User: The target is a PadR-family transcription regulator: MKRNKHLPLTETTYYILLALFEEAHGYAIMQKVEEMSGGDVRIAAGTMYGAIENLLKQKWIKSIPSDDRRRKVYIITETGKEIVELETNRLRKLLNTANQLGFGGDSYDKV

The starting minibinder is: SSEEIEALLKALKDVFRKQLADDPELVKLVDEMTVENFDAQSDKLLAAANASGEDANDIFDKRFDFKQKAKALQ

Modelled complex:
């Protein structure tokens, strides 16, 4: 079976989608990603704008109206969740392969 | 065109200046904003506004709209 043509995701895209399992405003996404990544992924606002535009176009996220000031609020779609699951499985396979070769882990001798 | 982008930036800065008028440090960050330093300077503004309890989400949206309009003018 051929791998999904949208994979691999960038690390930034993966974290943005994870942050949007609950609805969030664009600036809040930037903050959530920094927190989730322990500071390893810090997204510039310009990068966030491009990511939002691309994810909306692909229908992996959708905008929803906010009662307050009609701000732009986003949430992951069912299609976006499917992409996250596929990427998670891809990463798991990569990690498993590295572990079999004795890399990437605290536990490679536990087989 | 560059003249149209400069006019867009001036309009954005006027909006930010009015919105942030009560905080002279934030107004200073707005005043220093240019087309050349826009990305770095507006990142500073977003961070400073958030730390001051200002509506960083609104600033993010207005900046996003500016970037989209500027892109359309190229």
């Amino acid at each position: 079976m051929k791998r999904n043509k949208h994979l691999p995701l960038t690390e930034t895209t993966y974290y943005i989608l994870l942050a949007l399992f609950e609805e969030a405003h664009g600036y809040a996404i930037m903050q959530k990603v920094e927190e989730m990544s322990g500071g390893d992924v810090r997204i510039a606002a310009g990068t966030m704008y491009g990511a939002i535009e691309n994810l909306l176009k692909q229908k992996w996220i959708k905008s929803i109206p906010s009662d307050d000031r009609r701000r732009k609020v986003y949430i992951i779609t069912e299609t976006g969740k499917e992409i996250v699951e596929l990427e998670t499985n891809r990463l798991r396979k990569l990690l498993n392969t590295a572990n079999q070769l004795g890399f990437g882990g605290d536990s490679y001798d536990k087989v | 065109s560059s003249e149209e982008i400069e006019a867009l930036l001036k309009a954005l800065k006027d909006v930010f200046r009015k919105q942030l008028a009560d905080d002279p440090e934030l107004v200073k960050l707005v005043d220093e904003m240019t087309v050349e330093n826009f990305d770095a300077q507006s990142d500073k503004l977003l961070a400073a506004a958030n730390a001051s309890g200002e509506d960083a989400n609104d600033i993010f949206d207005k900046r996003f709209d500016f970037k989209q309009k500027a892109k359309a003018l190229q």

Where do they meet?

Advisor: Mainly along the binder's fourth helix, which covers target Tyr27, Tyr49 and their neighbors, with help from helix 3. All structures and binding effects here are computed, with no experimental test.

User: What about binder Asn50 to Thr, Asn57 to Gln and Asp58 to Gly?

Advisor: Asn50 touches target Tyr27, Asn57 hydrogen-bonds to target His25, and Asp58 has no regular partner. Predicted affinity falls, and no reliable placement emerges. Glycine may weaken helix 4.

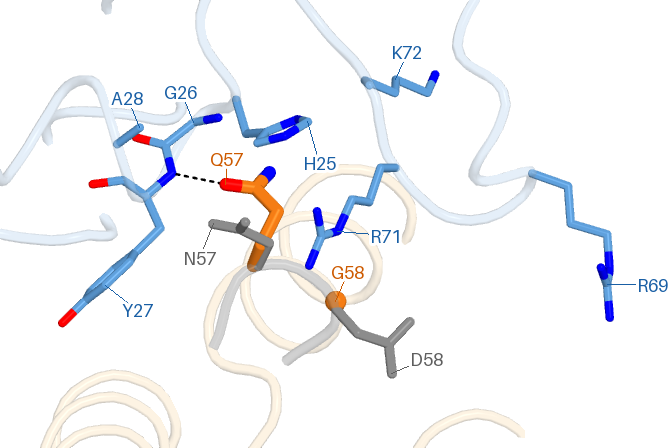
Asn57 to Gln and Asp58 to Gly near target His25 and Arg71, with old side chains gray, new ones orange and target residues blue. The close-ups each come from a single predicted structure, whose polar contacts are dashed; the text counts only contacts that most of the models share.

User: Asp55 to Tyr, Phe60 to Trp and Lys62 to Asp?

Advisor: Loop residue Asp55 forms salt bridges with target Arg69 and Arg71. Phe60 sits in a pocket of target Gly26, Tyr27, Met30, Met48, Tyr49 and Ile52, while Lys62 lacks lasting contact. The candidate comes out behind in the prediction, its position uncertain. Lost charge pairing or crowding could be responsible.

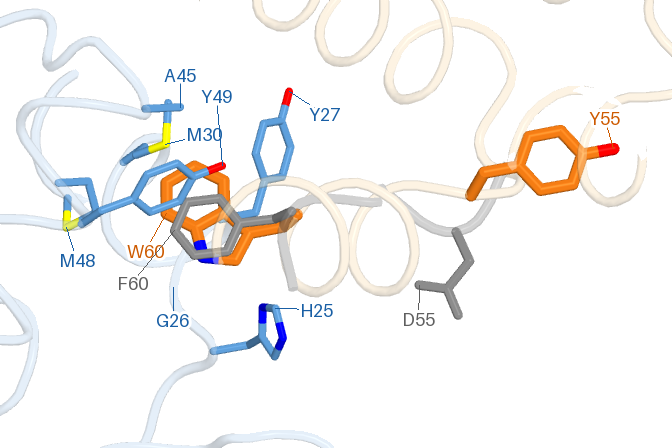
Phe60 to Trp and Asp55 to Tyr, overlaid on the earlier pose, with target Tyr27 and Met48.

User: Arg63 to Lys and Phe64 to Tyr?

Advisor: Arg63 touches target Ala45 and hydrogen-bonds to target Tyr49; Phe64 lies against target Tyr49, Ile52 and Glu53. Predicted affinity is about level, so the start remains the current lead. Both replacements preserve most contacts, probably because their chemistry is similar.

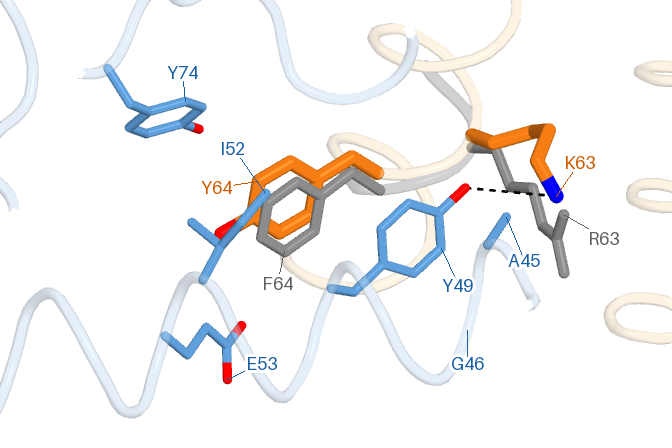
Arg63 to Lys and Phe64 to Tyr beside target Tyr49 and Glu53.

User: Phe60 to Trp with Phe64 to His?

Advisor: Both phenylalanines contact target Tyr49 and Ile52. The pair is computed to be unfavorable, with no dependable docking. Tryptophan may be too bulky, or histidine too polar.

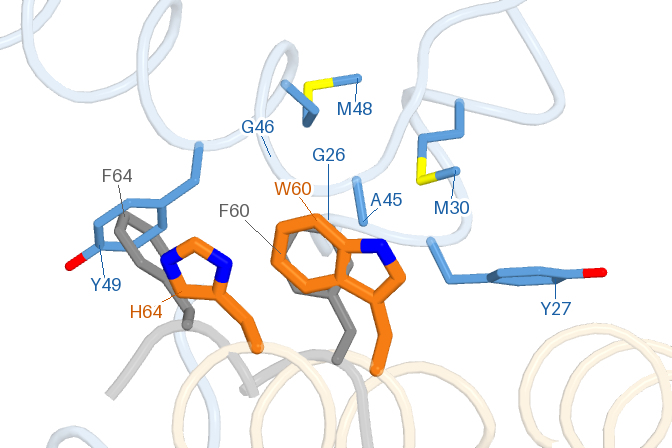
Phe60 to Trp and Phe64 to His near target Met30 and Tyr49.

User: Asn57 to Ser, Phe60 to Tyr and Phe64 to Tyr?

Advisor: Asn57 meets target His25, and the rings share target Tyr49. This candidate is less likely to bind, by the model, and its placement is unresolved. Since Tyr64 is tolerated earlier, suspicion falls on the other substitutions.

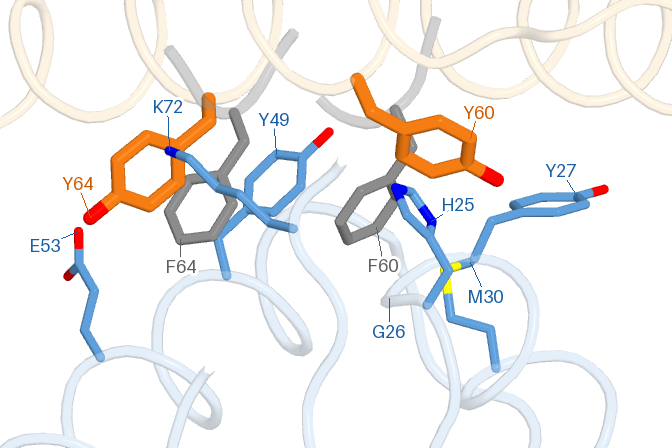
Phe60 to Tyr and Phe64 to Tyr, superimposed on the earlier pose, near target Tyr27 and Tyr49.

User: Phe60 to Ser, Asp61 to Pro and Lys62 to Asp?

Advisor: Phe60 fills the pocket, Asp61 grazes target Arg71 and Lys72, and Lys62 is unengaged. Predicted affinity falls, with no clear binding mode. Serine probably leaves a cavity, and proline may disrupt the helix.

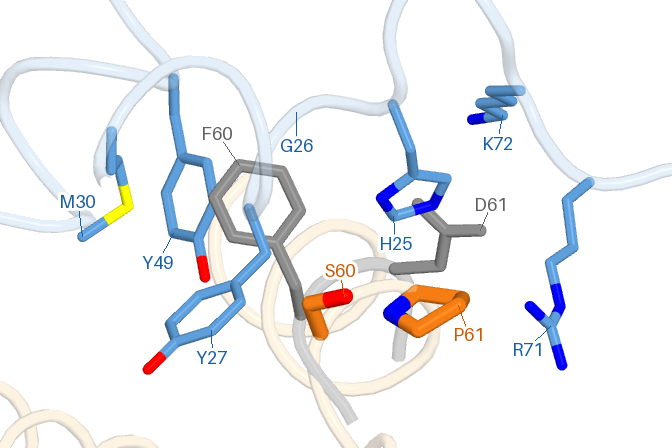
Phe60 to Ser and Asp61 to Pro, placed on the earlier pose, near target Tyr27 and Lys72.

User: Asn50 to Val, Asp61 to Ser and Phe64 to Met?

Advisor: Asn50 rests against target Tyr27, Asp61 skims target Lys72, and Phe64 covers target Ile52. The set is predicted to destabilize the complex. The geometry is uncertain, though losing the flat ring may matter.

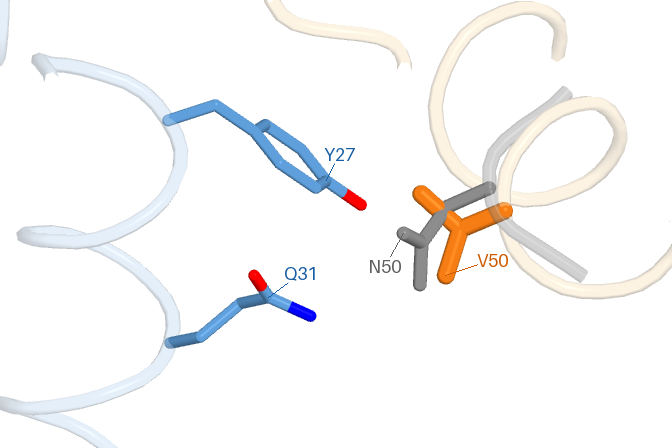
Asn50 to Val, overlaid on the earlier pose, beside target Tyr27 and Gln31.

User: Ala56 to Met and Phe64 to Trp?

Advisor: Ala56 nestles against target Tyr27, and Phe64 against target Tyr49. The candidate comes out behind in the prediction, lacking a trustworthy fit. Either larger side chain might crowd the interface.

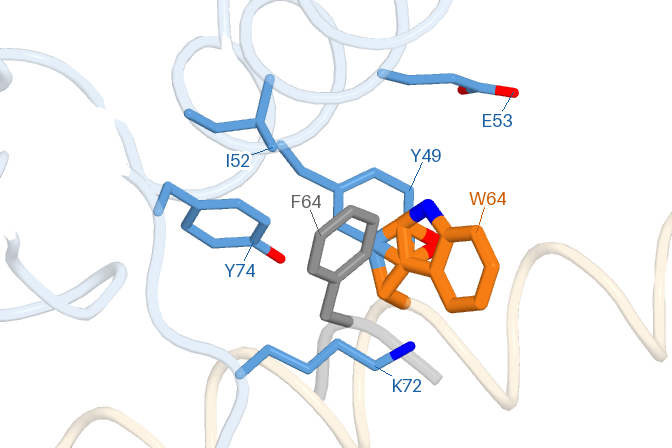
Phe64 to Trp near target Tyr49, Ile52 and Glu53.

User: Lys28 to Ala, Asp58 to Glu and Ala70 to Val?

Advisor: None consistently touches the target. Predicted affinity is essentially unchanged, and the substitutions are dropped. Glu58 gains a salt bridge to target Arg70, perhaps too exposed to add much.

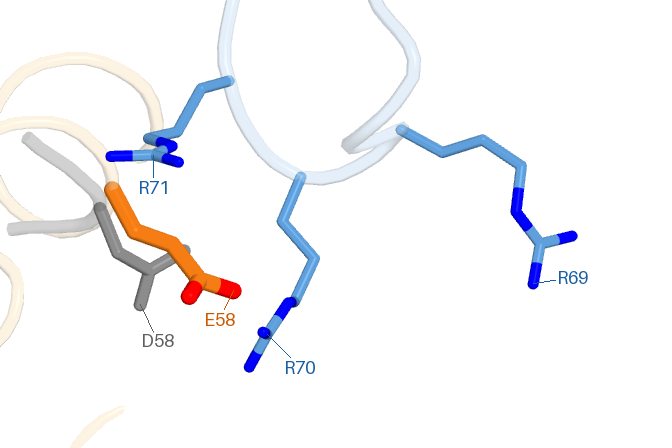
Asp58 to Glu beside target Arg69, Arg70 and Arg71.

User: Phe64 to Tyr with Gln68 to Val?

Advisor: Both originals contact target Glu53, Gln68 through a hydrogen bond. The prediction is roughly a tie, so the current lead stays. Val68 loses that bond while Tyr64 makes its own, possibly compensating.

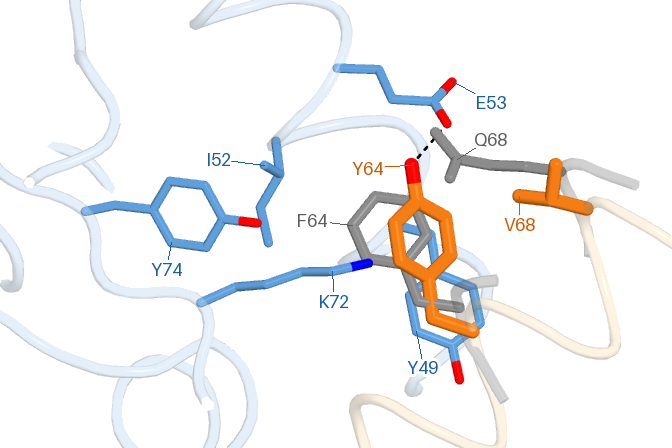
Phe64 to Tyr and Gln68 to Val near target Tyr49 and Glu53.

User: Ala47 to Ile, Asp58 to Val and Arg63 to Gln?

Advisor: Ala47, in helix 3, brushes target Tyr27, Asp58 is unpartnered, and Arg63 meets target Ala45 and Tyr49. Predicted affinity rises sharply, making this the current lead. Val58 lies against target Arg70 and Arg71, Gln63 keeps the hydrogen bond to target Tyr49, and Ile47 stays marginal. Binder Asn57 gains a bond to target Ala28's backbone, although binder Asp65 and Gln68 lose polar contacts. Valine may suit the arginines' hydrocarbon stems, but no substitution is tested alone.

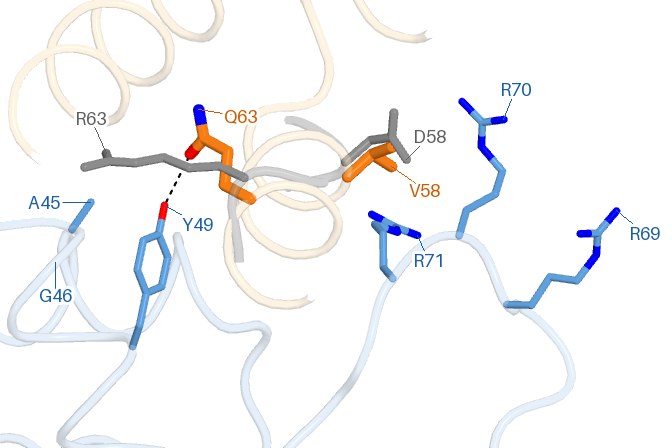
Arg63 to Gln and Asp58 to Val with target Tyr49, Arg70 and Arg71.

User: From there, Asp43 to Met and Ala56 to Ile?

Advisor: Asp43, in helix 3, touches target Ala44 and hydrogen-bonds to target Ala45's backbone; Ala56 adjoins target Tyr27. The pair is computed to be strongly unfavorable, with no credible placement. Methionine cannot replace that bond, and isoleucine may not fit.

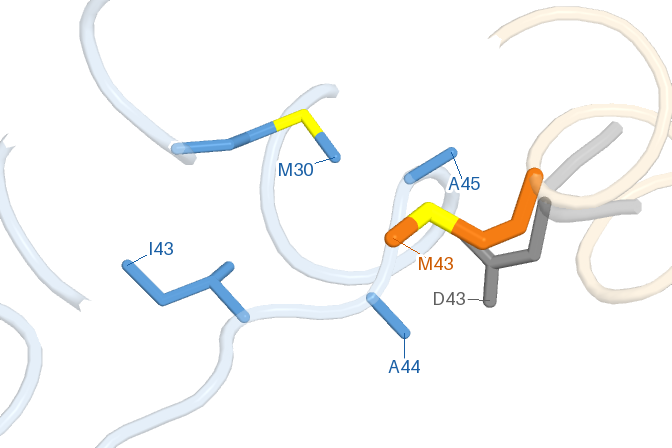
Asp43 to Met beside target Ala44 and Ala45.

User: Asp39 to Gln and Asp55 to Trp?

Advisor: Asp39 contacts target Gly46, and Asp55 pairs with target Arg71. Predicted affinity falls steeply. Gln39 hardly reaches its partner, Trp55 finds none, and binder Asn57 loses its bond to target Ala28. Removing acids near a basic surface plausibly contributes.

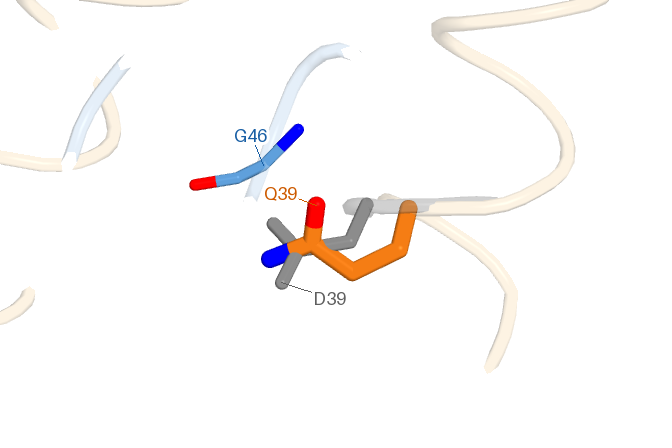
Asp39 to Gln beside target Gly46.

User: Asp55 to Asn and Phe60 to Tyr?

Advisor: Asp55 holds target Arg71, and Phe60 occupies the pocket. The candidate is less likely to bind, by the model. Asn55 loses the salt bridge, and Tyr60 stays in the pocket but misses target Ile52. The missing charge or the added hydroxyl could each be costly.

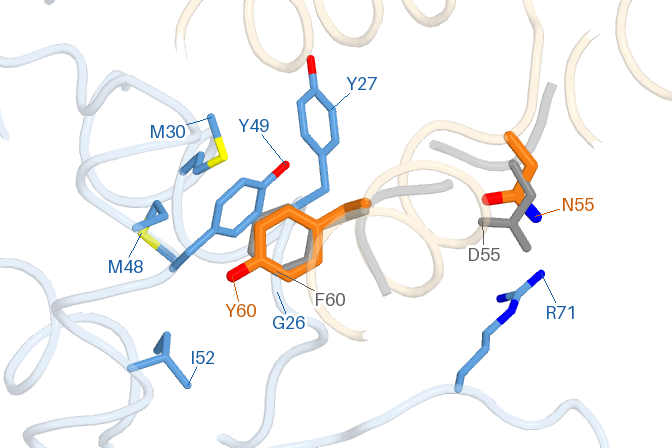
Phe60 to Tyr and Asp55 to Asn with target Ile52 and Arg71.

User: Asp55 to His, Val58 to Asn and Asp61 to Tyr?

Advisor: These grip the target loop from Arg70 to Lys72, with Asp61 now bonded to its backbone. The set is predicted to destabilize the complex greatly, leaving the arrangement unclear. That basic loop probably loses both charge pairing and nonpolar contact.

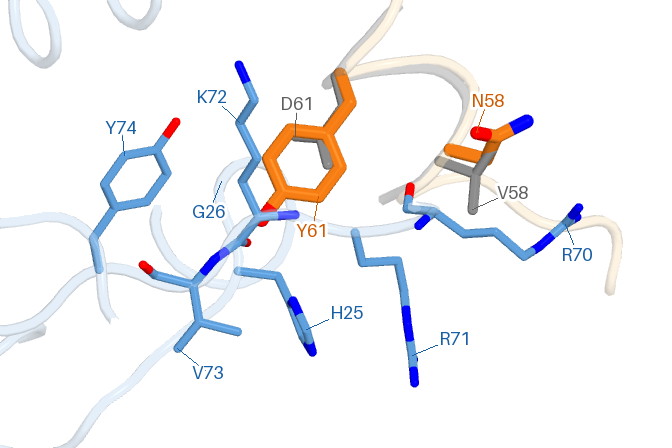
Asp61 to Tyr and Val58 to Asn, superimposed on the earlier pose, near target Arg70, Arg71 and Lys72.

User: Phe16 to Leu and Ser52 to Lys?

Advisor: They sit in helices 1 and 3, without regular target contact. The candidate comes out ahead in the prediction and becomes the current lead. Neither new residue engages the target, but binder Ser42 now hydrogen-bonds to target Tyr49, and binder Ile47 reaches target Arg42. Direct contacts don't explain the gain; helix 3 may settle differently.

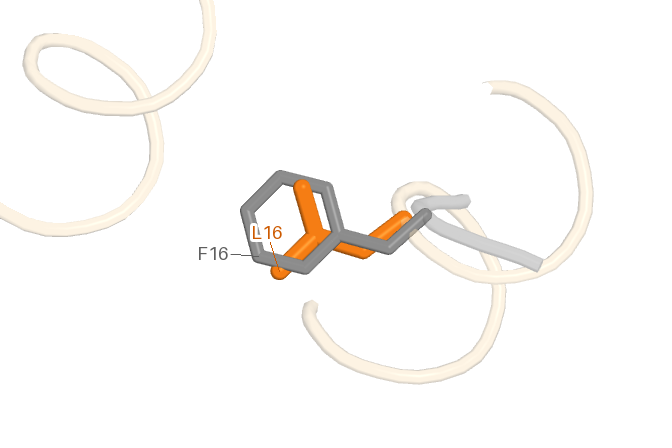
Phe16 to Leu, with no target residue close enough to draw.

User: Phe60 to Ile, Lys67 to Gln and Lys71 to Arg?

Advisor: Phe60 fills the pocket, Lys67 leans on target Tyr49, and Lys71 pairs with target Glu53. Predicted affinity falls sharply. Gln67 and the new arginine keep those partners, but Ile60 misses target Met30 and Ile52, and binder Ser42 releases target Tyr49. An underfilled pocket is a likely cause.

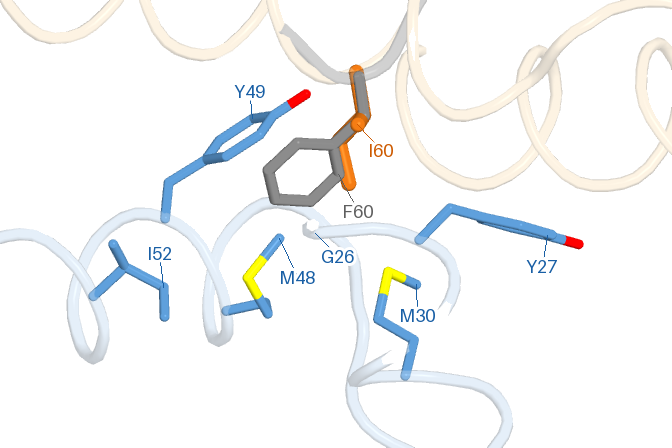
Phe60 to Ile among target Tyr27, Met30, Tyr49 and Ile52.

User: Which design is best overall?

Advisor: The current lead, far ahead of the start in the prediction, carries Phe16 to Leu, Ala47 to Ile, Ser52 to Lys, Asp58 to Val and Arg63 to Gln: SSEEIEALLKALKDVLRKQLADDPELVKLVDEMTVENFDAQSDKLLIAANAKGEDANVIFDKQFDFKQKAKALQ

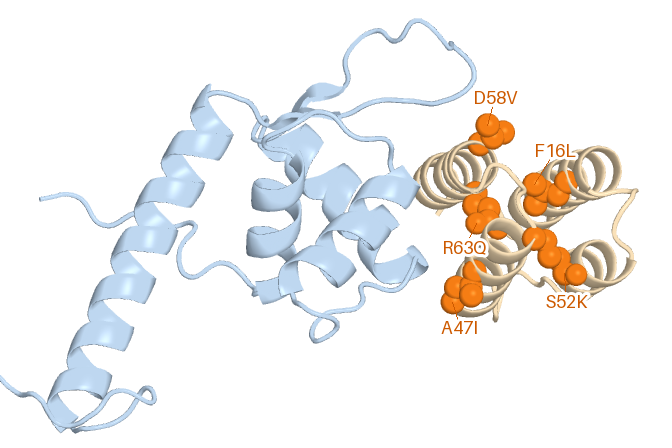
The final complex, with the target pale blue, the binder pale orange and substituted side chains as orange spheres.

User: What does this target want from a binder?

Advisor: The predictions favor Phe60 in the hydrophobic pocket, phenylalanine or tyrosine at 64, and a small Ala56 against target Tyr27. Along the target's basic loop, they favor acidic Asp55 and Asp61 around nonpolar Val58. Asp43 and Asn57 supply hydrogen bonds to the target's backbone, Ser42 and Gln63 bond to target Tyr49, and Lys71 pairs with target Glu53.

They disfavor candidates that replace Phe60, neutralize Asp43 or Asp55, enlarge Ala56, or put glycine or proline in helix 4. Because every candidate combines substitutions, these individual preferences remain inferences.